A leucine in a loop, with two phenylalanines on nearby strands, marks this site on a Rieske domain-containing protein from a Flavobacteriales bacterium.

Target: MKKLLLLFLIISFCSQSCETNNNYIPDVYVQFQIPLTEIGGIGQAIYTNDNYGVKGIIIYHEGFNNYLAFDRACSYAPQENCEKVELDDILSPSFLVDSCCGSTFFLSDGTPTGGPASLPLKQYHTSTDGSYLYISN

Starting 93-residue minibinder: WEAFKDLAHEFVIYLMEILREGERLGNDEYLALAEALMAEFEEFVEELEEIALEEGLERYARYLREFMRRLRRAFRGRKRRFRREVREFRRRQ

The two are predicted to dock like this:
């Protein structure tokens, strides 16, 4: 085989075929439970331990038997350590904010409402037995 | 201003509950109700913004505008989801 073919193959492997989709929040295994008493009443939200999900999880009690769970990893450059959302305690707890990039999200569905983020936060499934909230993917 | 933050958060919760109920029943009228309530809330916030500007409270006027900007964007997306869910409900009938 000619050296020219080997060089062409090496160049092909070095070209853009190695582009990975690492700009979004990765999938990690999530399966845990938390007592409903730790979450609080309608309109309240809590942070979990940072060990859950990619960068921790926000649990929001939106209505009767309606709990939502979002990964705290921001959908803008989630690979950066600083790109993590929190409740906006300055403007309104209806929104999440990433103070690193300035992206904002609607807490009720995790969709972006401002800043550079264009994709929703990663959401986990929730269910309850009346005593515990179960969070999973 | 803490009072507004509490009121606005309660309004958002109520608005979302109306939409969830409409989705559960497959009933478009709940979207019309949510749109009417949103319009009334926008008028209320416009009045508060006007008062804030008259009082020289430019920071709070900016906060009110930013809150409404975020809420309008969120509501626009939420309405698209509502229409999709009701359409799916009717397909299953």
């Amino acid at each position: 085989m000619k050296k020219l073919l080997l060089l062409f193959l090496i160049i092909s492997f070095c070209s853009q075929s190695c582009e990975t989709n690492n700009n979004y929040i990765p999938d990690v295994y999530v399966q845990f439970q938390i007592p409903l008493t730790e979450i609080g009443g309608i309109g309240q939200a809590i942070y979990t331990n940072d060990n859950y999900g990619v960068k921790g999880i926000i649990i929001y009690h939106e209505g009767f038997n309606n709990y939502l769970a979002f990964d705290r990893a921001c959908s803008y450059a989630p690979q950066e350590n600083c790109e993590k959302v929190e409740l906006d305690d300055i403007l309104s707890p209806s929104f999440l904010v990433d103070s690193c990039c300035g992206s904002t999200f609607f807490l009720s569905d995790g969709t972006p409402t401002g800043g550079p983020a264009s994709l929703p936060l990663k959401q986990y499934h929730t269910s309850t037995d009346g005593s515990y909230l179960y969070i999973s993917n | 201003w803490e009072a507004f933050k509490d009121l606005a958060h309660e309004f958002v919760i109520y608005l979302m509950e109306i939409l969830r109920e409409g989705e559960r029943l497959g009933n478009d009228e709940y979207l019309a109700l949510a749109e009417a309530l949103m319009a009334e809330f926008e008028e209320f916030v416009e009045e508060l913004e006007e008062i804030a500007l008259e009082e020289g409270l430019e920071r709070y006027a900016r906060y009110l505008r930013e809150f409404m900007r975020r809420l309008r964007r969120a509501f626009r997306g939420r309405k698209r989801r509502f229409r999709r869910e009701v359409r799916e409900f009717r397909r299953r009938q």

All interfaces here are modelled, and binding effects are predicted from them rather than measured. Each step changes the reference, meaning the best binder so far, and changes are kept only where stated.

## Step 1

Problem: What follows from changing tyrosine 63 to phenylalanine, leucine 71 to asparagine and alanine 74 to glutamine, all in helix 3?

Solution: Predicted affinity is far lower, with no reliable placement. In the reference, Tyr63 touches target Leu91 and Ala74 meets target Phe106, where glutamine may be too large.

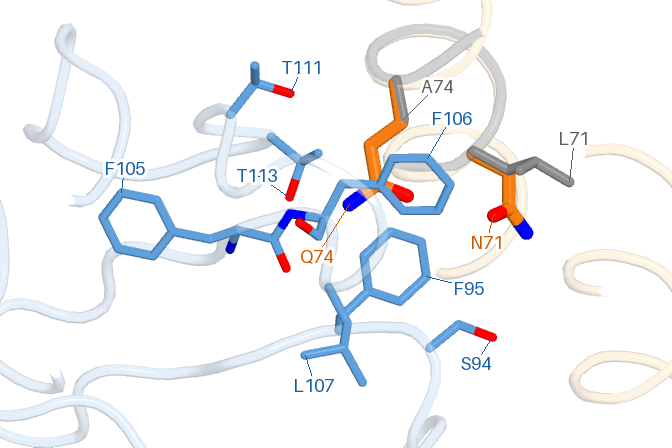
Alanine 74 to glutamine and leucine 71 to asparagine, overlaid on the reference pose, with old side chains gray, new ones orange and target residues, including Phe95 and Phe106, blue. The close-ups each come from a single predicted structure, whose polar contacts are dashed; the text counts only contacts that most of the models share.

## Step 2

Problem: What about tyrosine 63 to lysine, glutamate 66 to aspartate and alanine 74 to threonine in helix 3?

Solution: Computed binding drops sharply, and docking becomes uncertain. Tyr63 and Glu66 both lie against target Leu91, which their replacements may cover poorly.

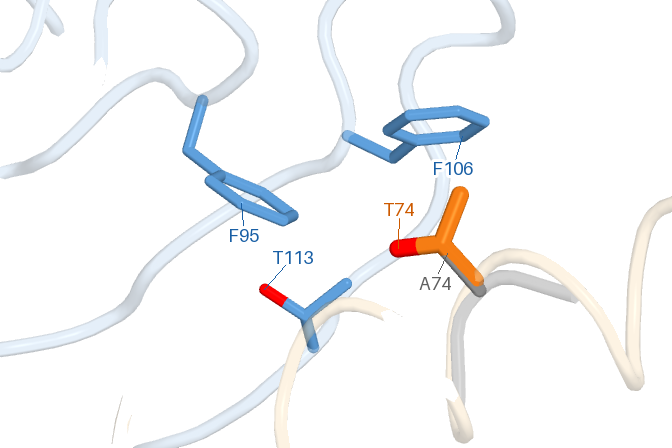
Alanine 74 to threonine, overlaid on the reference pose near target Phe106.

## Step 3

Problem: How does helix 3 take phenylalanine 67 to methionine and arginine 70 to alanine?

Solution: The variant comes out far behind in the prediction, without a settled pose. Phe67 contacts target Ser92 and Phe95, while Arg70 forms a salt bridge with target Asp88 and stretches across Leu91, Phe95, Thr104 and Thr113. Alanine has neither that charge nor that reach.

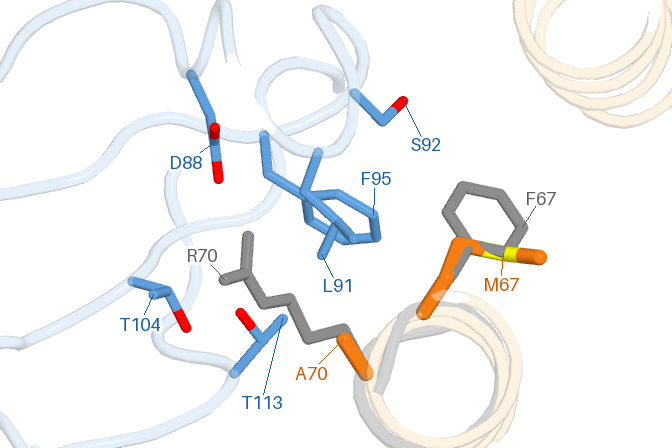
Arginine 70 to alanine and phenylalanine 67 to methionine, overlaid near target Asp88 and Phe95.

## Step 4

Problem: What comes of valine 12 to alanine in helix 1 and arginine 81 to phenylalanine in helix 3?

Solution: A much weaker binder is expected, its position uncertain. Val12 rests on target Ser94 and Phe106, so alanine may leave a gap. Arg81 only grazes target Asp109.

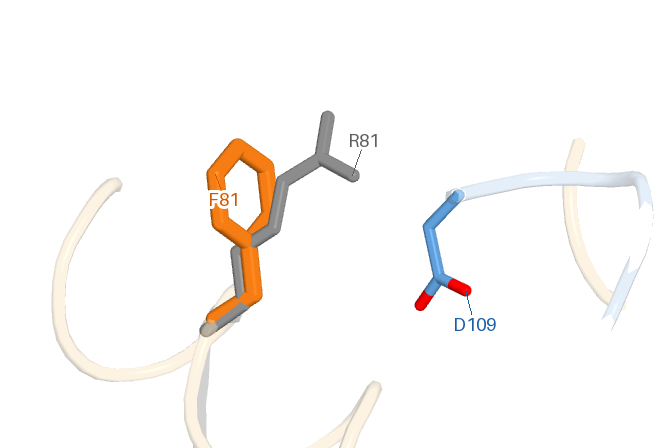
Arginine 81 to phenylalanine, overlaid near target Asp109.

## Step 5

Problem: What about aspartate 6 to glutamate in helix 1, with arginine 73 to threonine and glycine 77 to asparagine in helix 3?

Solution: Predicted affinity is higher, and this becomes the reference. Unlike glycine, Asn77 hydrogen-bonds to target Thr111 and the Pro112 backbone, a plausible source of the gain. Thr73 loses arginine's bond to that backbone but still touches target Thr113. Position 6 makes no lasting contact.

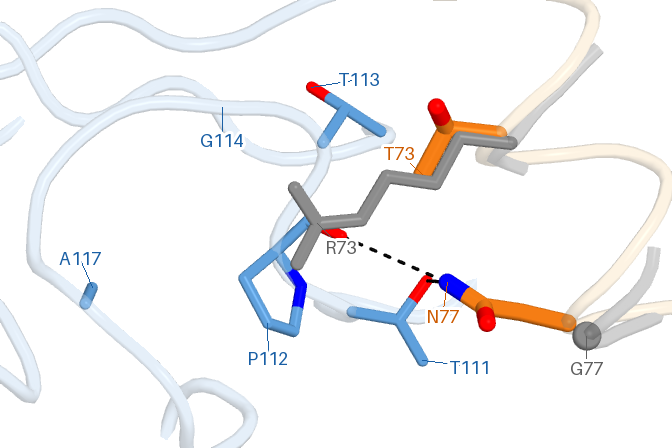
Arginine 73 to threonine and glycine 77 to asparagine beside target Thr111, Pro112 and Thr113.

## Step 6

Problem: How do histidine 9 to asparagine in helix 1, leucine 71 to isoleucine and threonine 73 to tyrosine fare?

Solution: Computed binding falls steeply. Asn9 keeps target Pro93 and Ser94 but loses Gly43 and Tyr60, probably for want of histidine's ring. Asn77 also loses its bond to target Thr111, and Ile71's new packing against target Phe95 and Phe106 does not compensate.

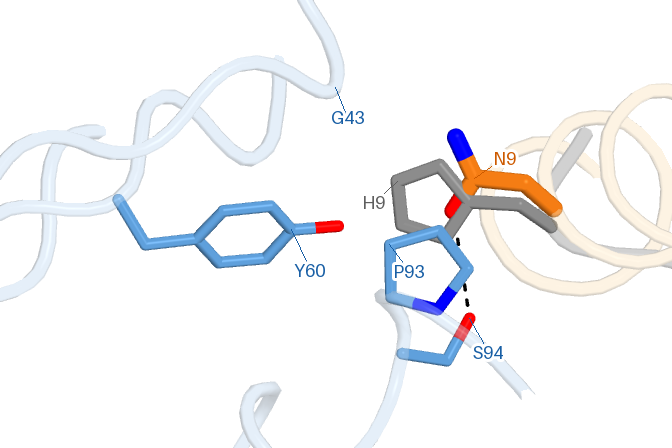
Histidine 9 to asparagine among target Gly43, Tyr60, Pro93 and Ser94.

## Step 7

Problem: What happens with lysine 5 to alanine in helix 1 and alanine 74 to asparagine?

Solution: The pair is predicted to destabilize the complex greatly, leaving no dependable pose. Alanine cannot reproduce Lys5's hydrogen bond to the target Asp89 backbone, and polar Asn74 may suit target Phe106 poorly.

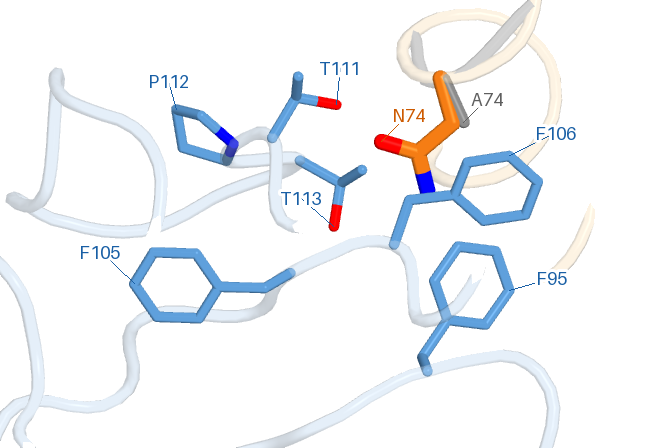
Alanine 74 to asparagine, overlaid near target Phe95 and Phe106.

## Step 8

Problem: What about tyrosine 63 to histidine, arginine 70 to tyrosine and alanine 74 to serine?

Solution: Predicted affinity is much lower, and placement is unresolved. Tyr70 cannot form the salt bridge to target Asp88, while His63 and Ser74 bring more polarity to positions that face hydrophobic target residues.

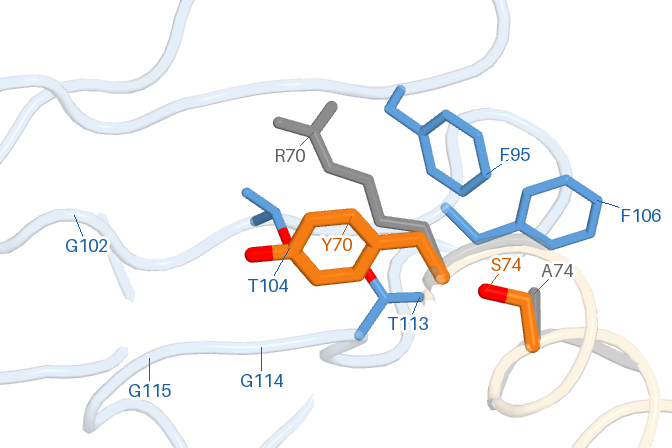
Arginine 70 to tyrosine and alanine 74 to serine, overlaid near target Phe95 and Phe106.

## Step 9

Problem: What do tyrosine 63 to arginine and leucine 64 to serine do in helix 3?

Solution: Computed binding goes down. Tyr63 covers target Ile90 and Leu91, whereas Arg63 keeps only Leu91, though binder Lys5 picks up Ile90. Position 64 has no stable target contact, so serine might act through the fold.

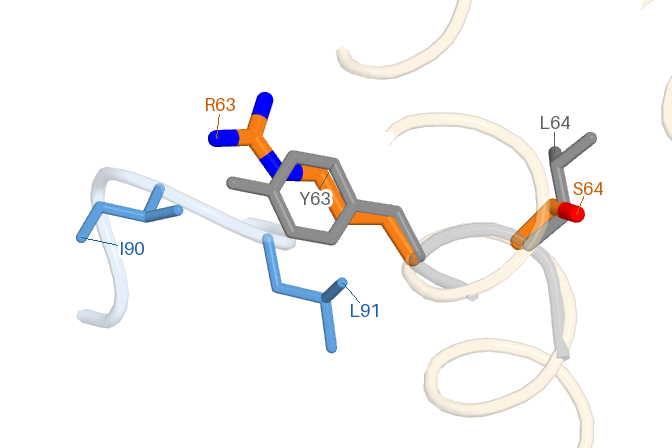
Tyrosine 63 to arginine and leucine 64 to serine, with target Ile90 and Leu91.

## Step 10

Problem: What results from glutamate 46 to alanine in helix 2 and threonine 73 to lysine?

Solution: Predicted affinity is about unchanged, and the reference stays. Position 46 lies off the interface, and Lys73 touches target Thr113 as threonine does, suggesting a tolerant position.

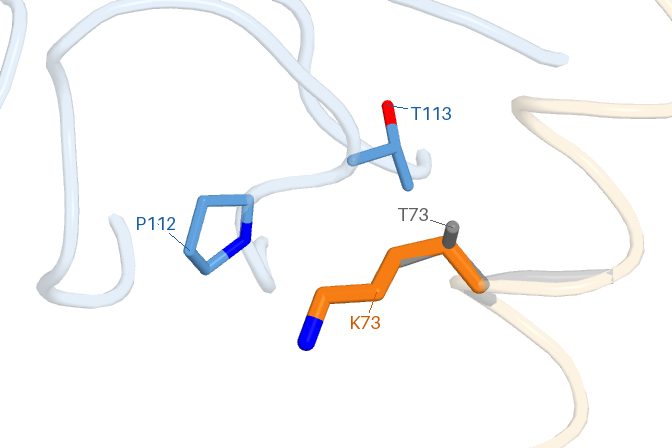
Threonine 73 to lysine beside target Pro112 and Thr113.

## Step 11

Problem: How does helix 3 respond to tyrosine 63 to leucine, arginine 69 to proline and arginine 70 to leucine?

Solution: This is expected to be a weaker binder. Leu63 loses target Ile90, and Leu70 gives up target Asp88 and Leu91. Proline may also strain the helix.

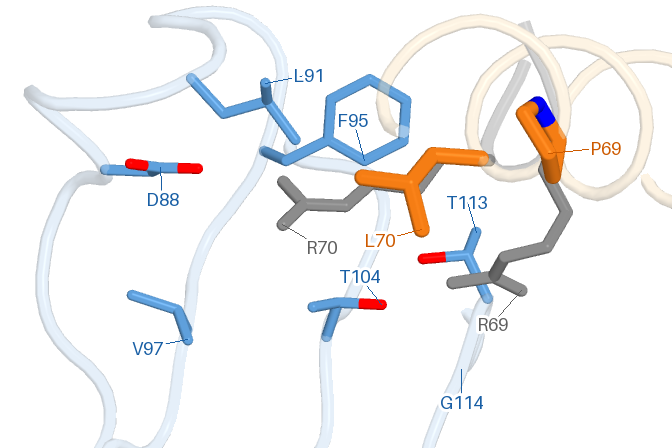
Arginine 70 to leucine and arginine 69 to proline, with target Asp88, Phe95 and Thr113.

## Step 12

Problem: What about tyrosine 63 to leucine, threonine 73 to glutamate and asparagine 77 to serine?

Solution: The design comes out behind in the prediction. Leu63 again misses target Ile90, and Ser77 seems too short for asparagine's hydrogen bonds. Glu73 still meets target Thr113.

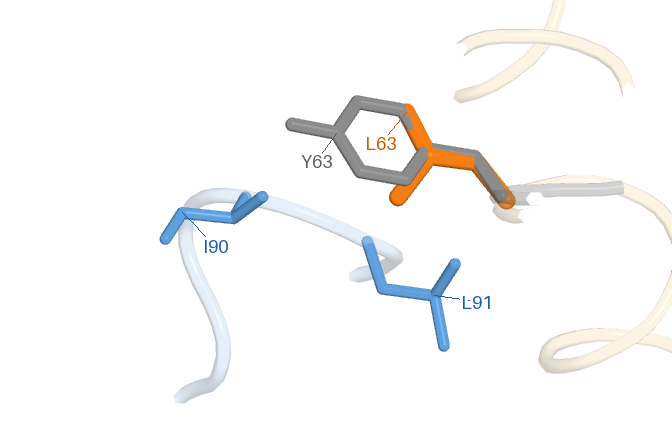
Tyrosine 63 to leucine beside target Ile90 and Leu91.

## Step 13

Problem: What follows from tryptophan 1 to phenylalanine at the N-terminus, valine 12 to threonine and asparagine 77 to lysine?

Solution: Computed binding is far lower, with no convincing pose. The hydrogen bonds from Trp1 to the target Ile90 backbone and from Asn77 are probably lost, and Thr12 brings a hydroxyl to a position facing target Phe106.

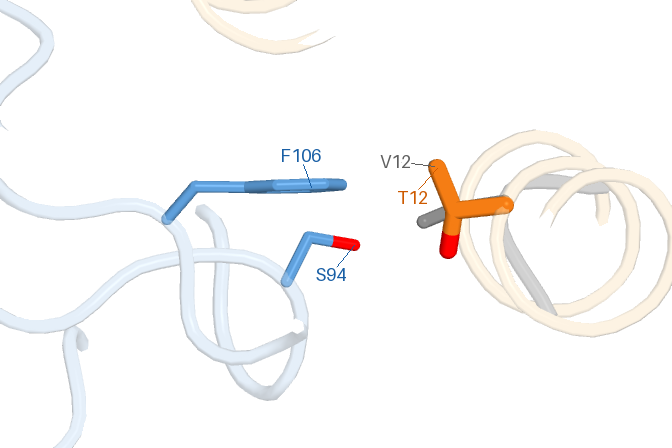
Valine 12 to threonine with target Ser94 and Phe106.

## Step 14

Problem: What comes of leucine 7 to tyrosine in helix 1 and leucine 57 to glutamate in a loop?

Solution: The pair is predicted to stabilize the complex, giving a new reference. Neither position steadily touches the target before or after, so contacts do not explain the gain.

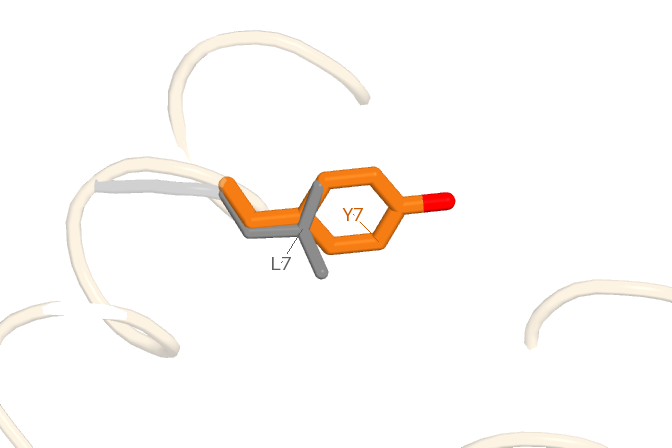
Leucine 7 to tyrosine, with no target residue close enough to draw.

## Step 15

Problem: How do methionine 16 to leucine in helix 1, phenylalanine 67 to leucine and asparagine 77 to glutamine fare?

Solution: Predicted affinity falls greatly, and no clear pose emerges. Met16 lies on target Phe106 and Ser108, and Phe67 on target Leu91, Ser92 and Phe95. Branched leucine may fit neither surface, and glutamine may overshoot target Thr111.

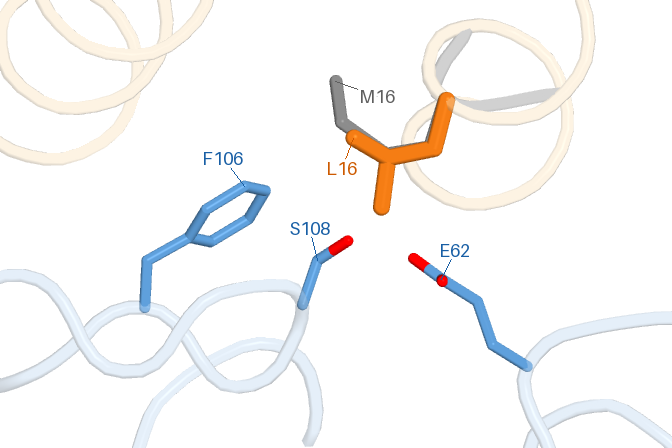
Methionine 16 to leucine, overlaid near target Glu62, Phe106 and Ser108.

## Step 16

Problem: What about phenylalanine 67 to tyrosine, arginine 70 to leucine and arginine 78 to histidine in helix 3?

Solution: Computed binding declines. His78 gains a hydrogen bond to target Asp109, but Tyr67 loses target Leu91 and Leu70 loses target Asp88 and Thr104. The losses apparently weigh more.

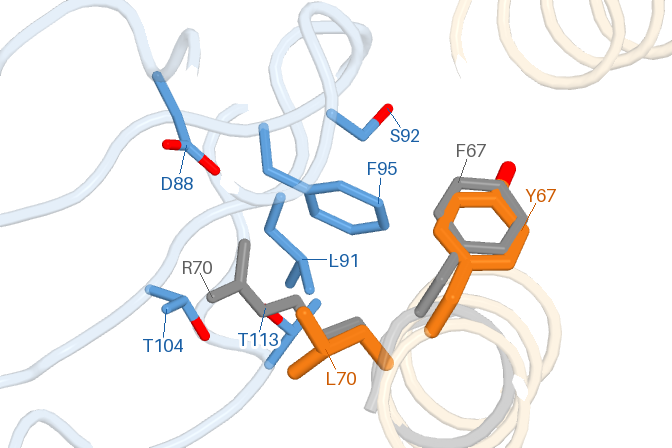
Arginine 70 to leucine and phenylalanine 67 to tyrosine near target Asp88, Leu91 and Phe95.

## Step 17

Problem: What happens with phenylalanine 67 to histidine, arginine 70 to asparagine and leucine 71 to phenylalanine?

Solution: A far weaker binder is expected. His67 and Phe71 merely brush the target, and Asn70 keeps only target Phe95. The smaller, polar residues at 67 and 70 probably leave the hydrophobic patch underfilled.

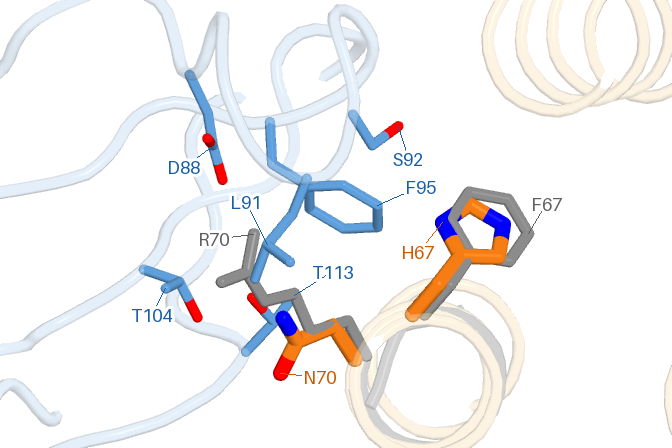
Arginine 70 to asparagine and phenylalanine 67 to histidine near target Asp88, Ser92 and Phe95.

## What the target wants

The best design overall comes from step 14 and also carries the changes of step 5: WEAFKEYAHEFVIYLMEILREGERLGNDEYLALAEALMAEFEEFVEELEEIALEEGEERYARYLREFMRRLRTAFRNRKRRFRREVREFRRRQ

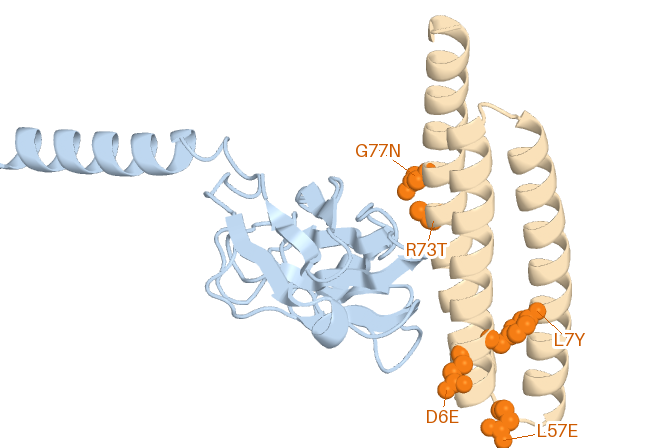
The final complex, with the target pale blue, the binder pale orange and side chains that differ from the start as orange spheres.

On helix 3, the predictions favor aromatic Tyr63 and Phe67 over target Ile90, Leu91 and Phe95, and a long, positive Arg70 reaching target Asp88. They also favor a small Ala74 against target Phe106 and a hydrogen-bonding Asn77 beside target Thr111, while position 73 appears more permissive.

On helix 1, they favor Lys5 bonding to the target's loop backbone, the His9 ring between target Gly43 and Ser94, and nonpolar Val12 and Met16 on target Phe106. Arg20 pairs with target Glu62 but is untested.

Changes come in groups, so individual roles remain inferences. The predictions argue against removing the charge at binder position 70, replacing the rings at 9, 63 or 67, and putting larger or polar side chains at 74.